Scientist: The target is the ATP-cone domain of the transcriptional repressor NrdR from Limosilactobacillus reuteri subsp. reuteri.

Target sequence: LLVIKKDGTRQEFSRQKILNGIVRSAEKRPVSMERLTKIADKVEKQIRSIGESEVSSQIIGKFVMNELKGVDEIAYIRFASVYRQFKDVDA

Starting nanobody, numbered sequentially along its chain: EVQLVESGGGQVETGGSLRLSCQASGSTDDIEFVAWFRQRPGKEREFVATIRVSDGSTTYGSSVKGRFTISRDNAKSTVYLQMNSLKPEDTAVYYCYALANGRGSWGQGTQVTVSS

Colleague: Every structure and binding effect we discuss is computed rather than measured.

Scientist: Round one is T59A in the nanobody's CDR2, where Thr59 rests against target Ile74. What happens?

Colleague: It is predicted to weaken binding greatly, leaving no reliable bound pose. Alanine may be too short to cover that hydrophobic side chain. The starting design remains the running best.

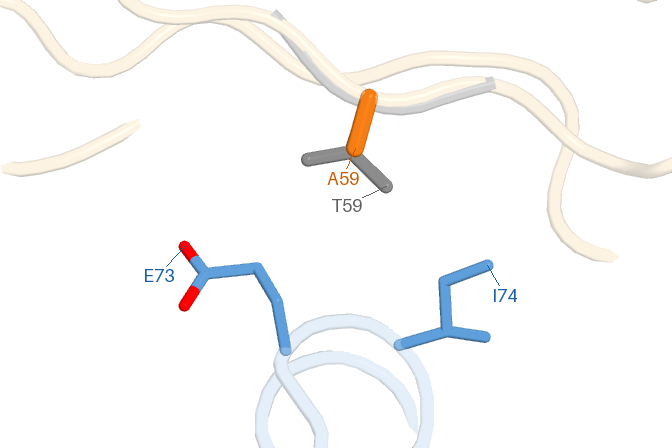
T59A is overlaid on the earlier pose near target Glu73 and Ile74, with the old side chain gray, the new one orange and target residues blue. In every panel, a dashed line is a polar contact in that particular model; the description keeps to bonds found in a majority of the models.

Scientist: What about G104K in CDR3? Gly104 only grazes target Arg84.

Colleague: A large predicted loss, and the nanobody cannot be placed with confidence. The loop may need glycine's small size or flexibility, and lysine would also bring positive charge near that arginine.

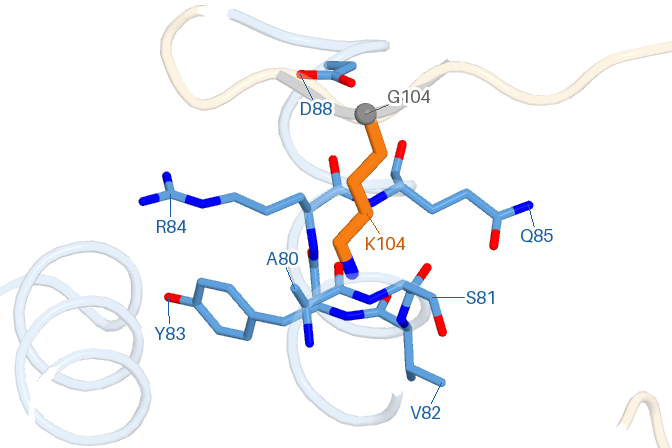
G104K is overlaid on the earlier pose near target Ala80, Ser81, Arg84 and Asp88.

Scientist: Next, E32S with Y97S. In CDR1, Glu32 forms a salt bridge with target Lys69 and a hydrogen bond to target Tyr76. In CDR3, Tyr97 hydrogen-bonds to the target's Ala80 backbone and lies against its Ser81.

Colleague: Together they are expected to hurt badly. No dependable complex emerges. Serine is probably too short for either job, though the two effects cannot be separated here.

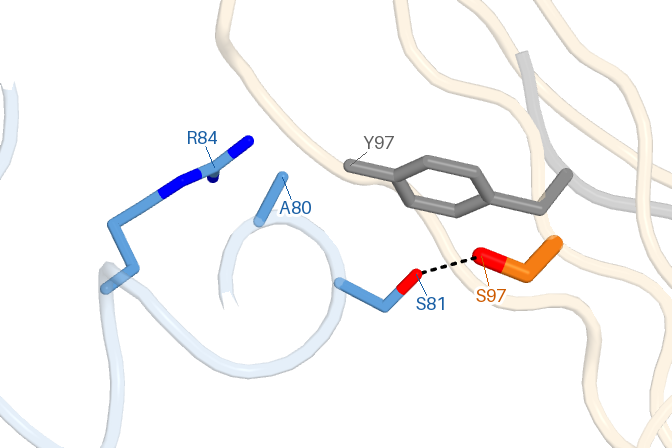
Y97S is shown with target Ala80, Ser81 and Arg84.

Scientist: And R103K? Arg103, in CDR3, has no lasting contact with the target.

Colleague: The predicted loss is large, with no settled pose. The positive charge is retained, and the contacts don't explain this result.

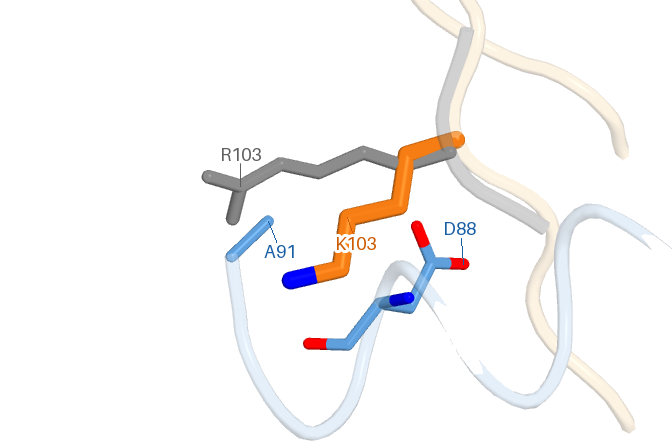
R103K is superimposed on the earlier pose near target Asp88 and Ala91.

Scientist: F33I changes a CDR1 ring that sits against target Tyr76 and Ile77. How does it fare?

Colleague: Binding is predicted to weaken sharply, and the pose becomes uncertain. Isoleucine is also hydrophobic, so this patch may need the breadth of a flat aromatic ring.

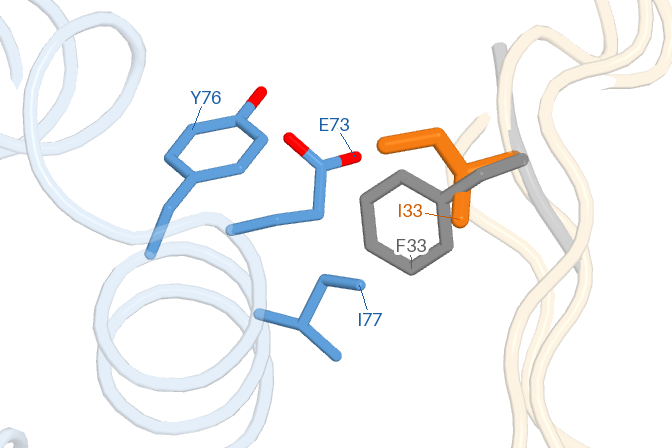
F33I is overlaid on the earlier pose beside target Glu73, Tyr76 and Ile77.

Scientist: Now R52L with G102Y. Arg52 in CDR2 makes a salt bridge with target Glu73, and the backbone of Gly102 in CDR3 hydrogen-bonds to target Arg84.

Colleague: That pair brings a large predicted loss, without a trustworthy structure to inspect. Leucine cannot form the salt bridge, which is a plausible cause, but neither mutation is tested alone here.

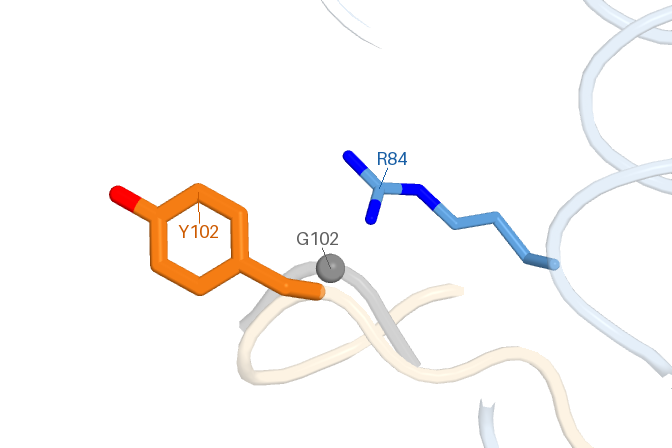
G102Y is laid onto the earlier pose next to target Arg84.

Scientist: What of R52K with L99T? Arg52 again pairs with target Glu73, while Leu99 in CDR3 leans on target Arg84.

Colleague: They are expected to hurt severely, and no clear binding arrangement appears. Lysine may not match arginine's reach and geometry, or threonine may give up useful nonpolar surface.

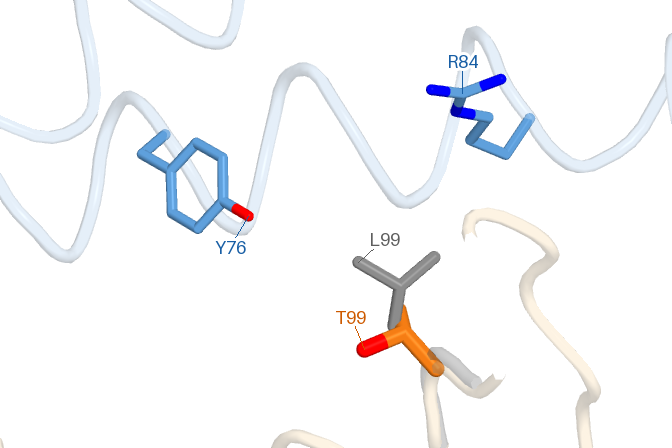
L99T is overlaid on the earlier pose near target Tyr76 and Arg84.

Scientist: Round eight is Y97A alone, at the tyrosine that meets target Ala80 and Ser81.

Colleague: It is predicted to weaken binding greatly, with no convincing pose. Alanine has neither the ring for packing nor the hydroxyl for the hydrogen bond, suggesting that this side chain matters in itself. The running best is still the starting design.

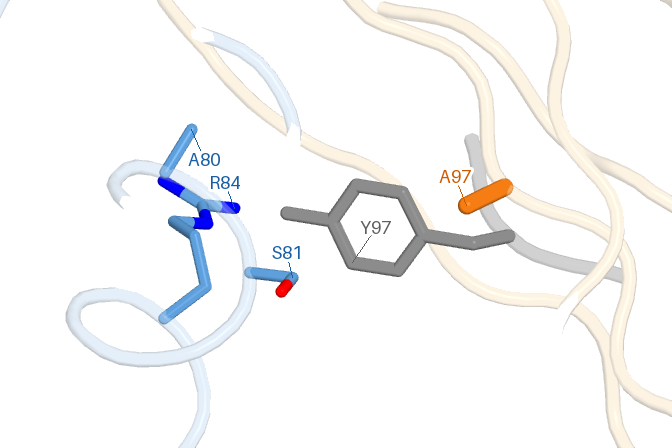
Y97A appears beside target Ala80, Ser81 and Arg84.

Scientist: And G102M, at the glycine whose backbone bonds to target Arg84?

Colleague: A predicted gain, so this becomes the running best. Met102 keeps the backbone bond and packs against target Met65 and Asn66, probably covering helix surface that glycine cannot reach. Elsewhere, nanobody Phe33 picks up target Glu73, and nanobody Tyr97 gains contact with the target's Ile77 and a hydrogen bond to its Ser81 backbone. Framework Phe47 loses touch with target Ile77.

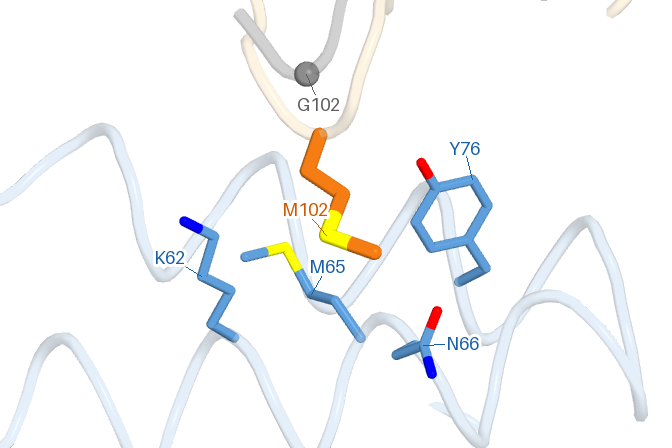
G102M is shown near target Lys62, Met65, Asn66 and Tyr76, with the old binder laid onto the new pose.

Scientist: On that design come T59R and Y97R. Thr59 touches target Ile74, while Tyr97 now contacts the target's Ile77 and Ser81.

Colleague: These are expected to hurt a great deal, and the complex is left unresolved. Long, charged side chains may suit those isoleucines poorly, though either mutation could be responsible.

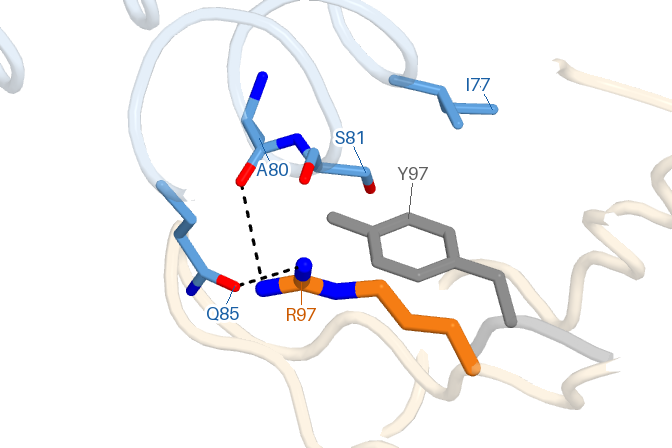
Y97R is shown among target Ile77, Ala80, Ser81 and Gln85.

Scientist: How about T50S with D55R, both in CDR2? Thr50 packs against target Ile77, and Asp55 has no consistent partner on the target.

Colleague: The pair is predicted to strengthen binding, and both join G102M in the running best. Ser50 only brushes target Ile77, and Arg55 makes no stable contact. Nanobody Phe47 regains target Ile77 and nanobody Thr59 reaches target Glu73, while the contacts added by nanobody Phe33 and Tyr97 in round nine disappear. Nanobody Arg52 also comes near the like-charged target Lys69. The interface may settle differently, but these mixed changes don't clearly explain the gain or credit either mutation.

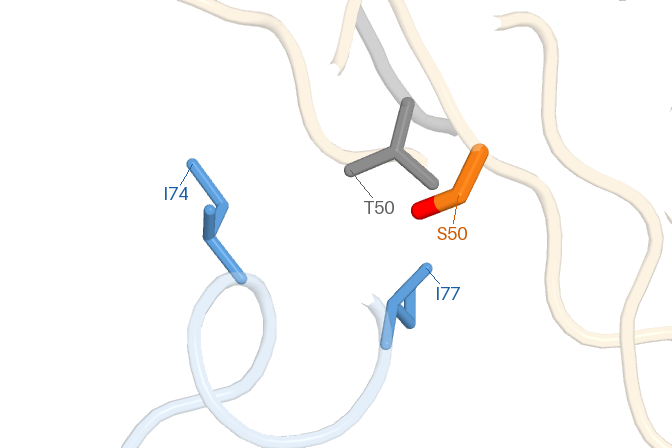
T50S is shown with target Ile74 and Ile77.

Scientist: Next is E32F, replacing the glutamate that bonds with target Lys69 and Tyr76.

Colleague: The predicted loss is large, and no pose is credible. Phenylalanine offers neither a negative charge nor a comparable hydrogen bond, so those polar interactions probably matter.

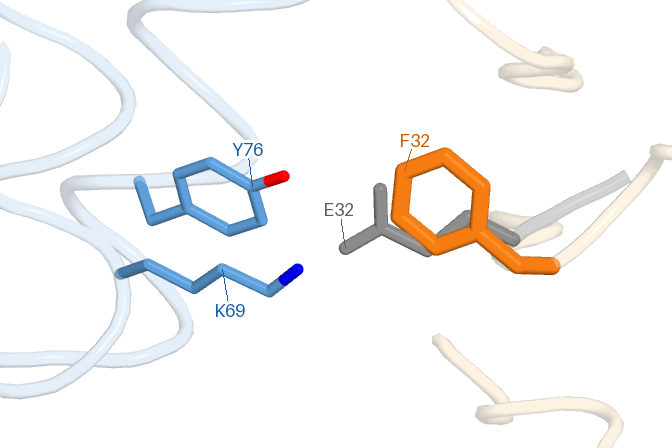
E32F is superimposed on the earlier pose beside target Lys69 and Tyr76.

Scientist: And E32W with S50Y? Glu32 has those same partners, and Ser50 lightly touches target Ile77.

Colleague: Binding is predicted to weaken drastically, with the nanobody's placement uncertain. Losing the salt bridge could suffice, although a bulky tyrosine at nanobody position 50 might also crowd the interface.

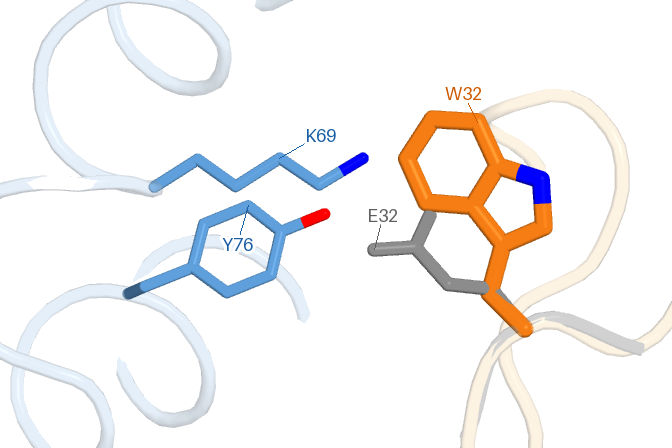
E32W is overlaid on the earlier pose beside target Lys69 and Tyr76.

Scientist: Round fourteen is M102Y. In the running best, Met102 lies against target Lys62 and Met65.

Colleague: This is expected to help, and it is carried forward with T50S and D55R. Tyr102 packs against target Lys62, Met65 and Asn66, and hydrogen-bonds to that asparagine. A broad ring with a polar tip seems to suit this partly polar surface. Nanobody Leu99 also gains target Ala80, and the close approach of like charges between nanobody Arg52 and target Lys69 disappears. In hindsight, R52L looks the likelier culprit in round six, though the background differed.

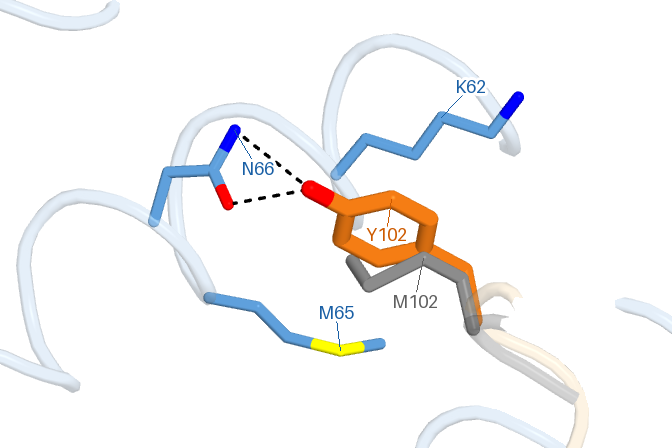
M102Y is shown against target Lys62, Met65 and Asn66.

Scientist: What do S50P and L99N do? Ser50 skims target Glu73 and Ile77, and Leu99 rests on target Ala80.

Colleague: They bring a large predicted loss and no reliable complex. Proline could distort the nanobody's strand, and polar asparagine may be a poor partner for alanine's methyl group. Their shares are unknown.

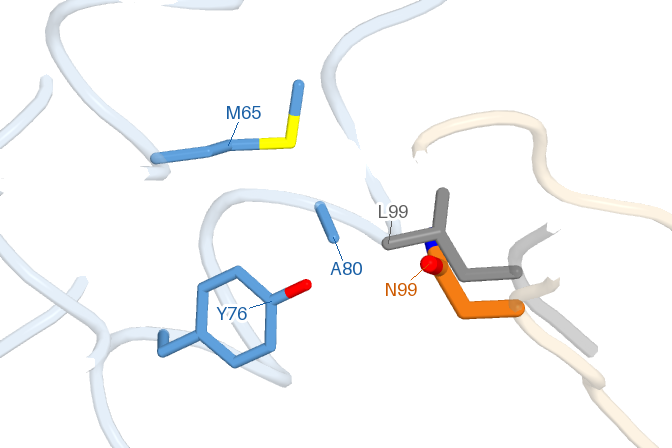
L99N appears with target Met65, Tyr76 and Ala80.

Scientist: Now E32T with G104N. Glu32 holds its salt bridge to target Lys69, while Gly104 has no persistent target contact.

Colleague: The combination is expected to hurt badly, leaving no pose firm enough to read. Threonine cannot replace the charge, and asparagine may disturb the loop, so either could contribute.

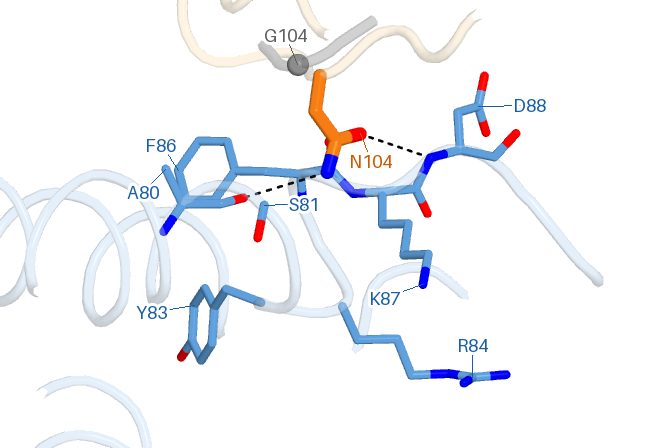
G104N is shown near target Ala80, Ser81, Tyr83 and Arg84.

Scientist: And G104Q by itself, at that same glycine without a regular partner?

Colleague: It is predicted to weaken binding. Gln104 makes only glancing contact with target Ala80, Ser81 and Arg84. Nanobody Tyr97 gains a hydrogen bond to the target's Ser81 backbone, but nanobody Tyr102 loses its packing against target Asn66, and the charges of nanobody Arg52 and target Lys69 draw close again. A side chain here may shift CDR3 while adding little contact.

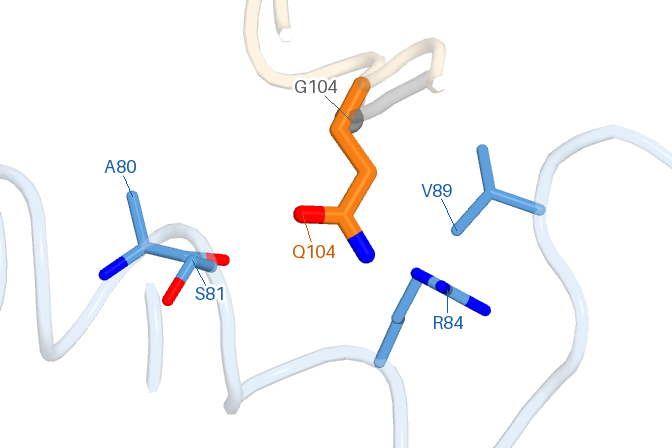
G104Q is shown with target Ala80, Ser81, Arg84 and Val89.

Scientist: What about Y102I? Tyr102 covers target Lys62, Met65 and Asn66, with a hydrogen bond to the asparagine.

Colleague: A predicted loss. Ile102 keeps target Lys62 and Met65 but loses both interactions with target Asn66, presumably because it is shorter and has no hydroxyl.

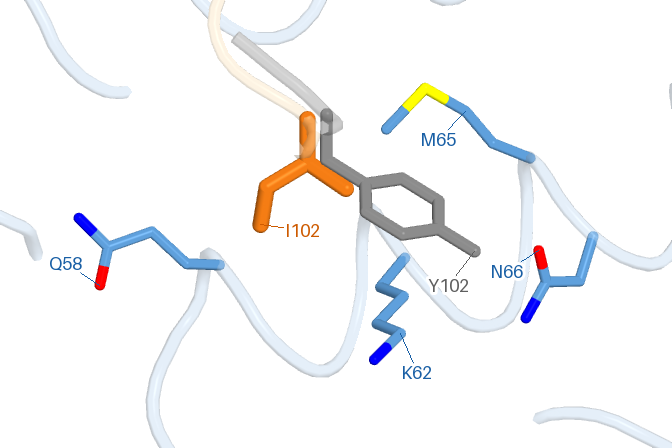
Y102I appears beside target Gln58, Lys62, Met65 and Asn66.

Scientist: Next, A35R with Y102G. Ala35 in CDR1 just brushes target Ile77, and Tyr102 still covers the target's Lys62, Met65 and Asn66.

Colleague: Together they are predicted to weaken binding greatly, with no dependable pose, so the running best stands. Glycine removes the ring, and arginine may be too large and charged beside the target's isoleucine. The two effects cannot be told apart.

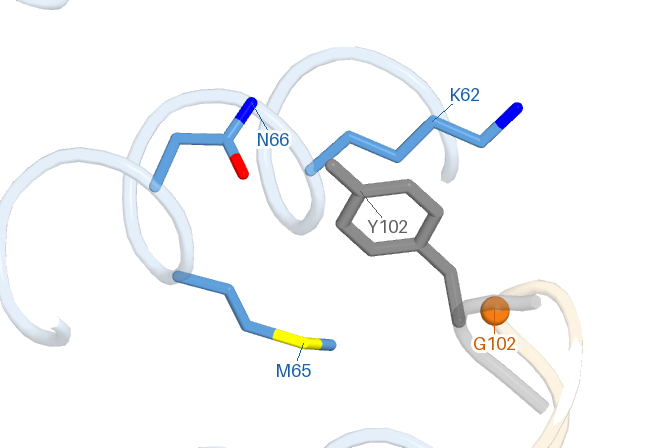
Y102G is overlaid on the earlier pose near target Lys62, Met65 and Asn66.

Scientist: Which design comes out best overall?

Colleague: The one carrying T50S, D55R and G102Y, a large predicted gain over the start with a confidently modelled interface.

Its sequence: EVQLVESGGGQVETGGSLRLSCQASGSTDDIEFVAWFRQRPGKEREFVASIRVSRGSTTYGSSVKGRFTISRDNAKSTVYLQMNSLKPEDTAVYYCYALANYRGSWGQGTQVTVSS

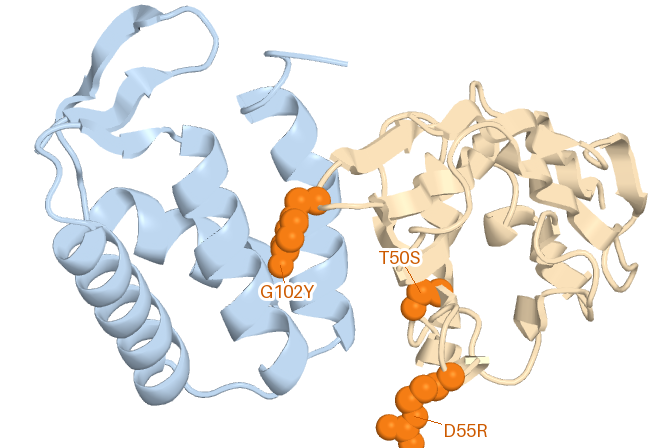
The whole final complex shows the target in pale blue and the nanobody in pale orange, with side chains that differ from the start as orange spheres.

Scientist: So what does this target want from a binder?

Colleague: The predictions favor aromatic cover over a helical surface, with matching charges alongside. Nanobody Phe33 covers target Tyr76 and Ile77, while framework Phe37, Phe47 and Trp106 between them meet target Ile74, Ile77 and Ser81, although those framework positions are untested. Nanobody Thr59 rests on target Glu73 and Ile74, and nanobody Leu99 on target Ala80. The favored charges are nanobody Glu32 opposite target Lys69 and nanobody Arg52 opposite target Glu73. Evidence for Arg52 and Leu99 comes only from paired mutations, as does that for Ser50 and Arg55.

In CDR3, the predictions favor tyrosine at 97, reaching the target's Ala80 backbone, and at 102, spanning target Lys62, Met65 and Asn66. At 102 it outperforms methionine and isoleucine, probably by combining packing with a hydrogen bond.

They argue against trimming the nanobody's Thr59 or Tyr97, removing its Phe33 ring or Glu32 charge, or adding a large side chain at its Gly104. They also favor leaving its Arg103 alone, since even a conservative change at a residue with no lasting contact can bring a large predicted loss.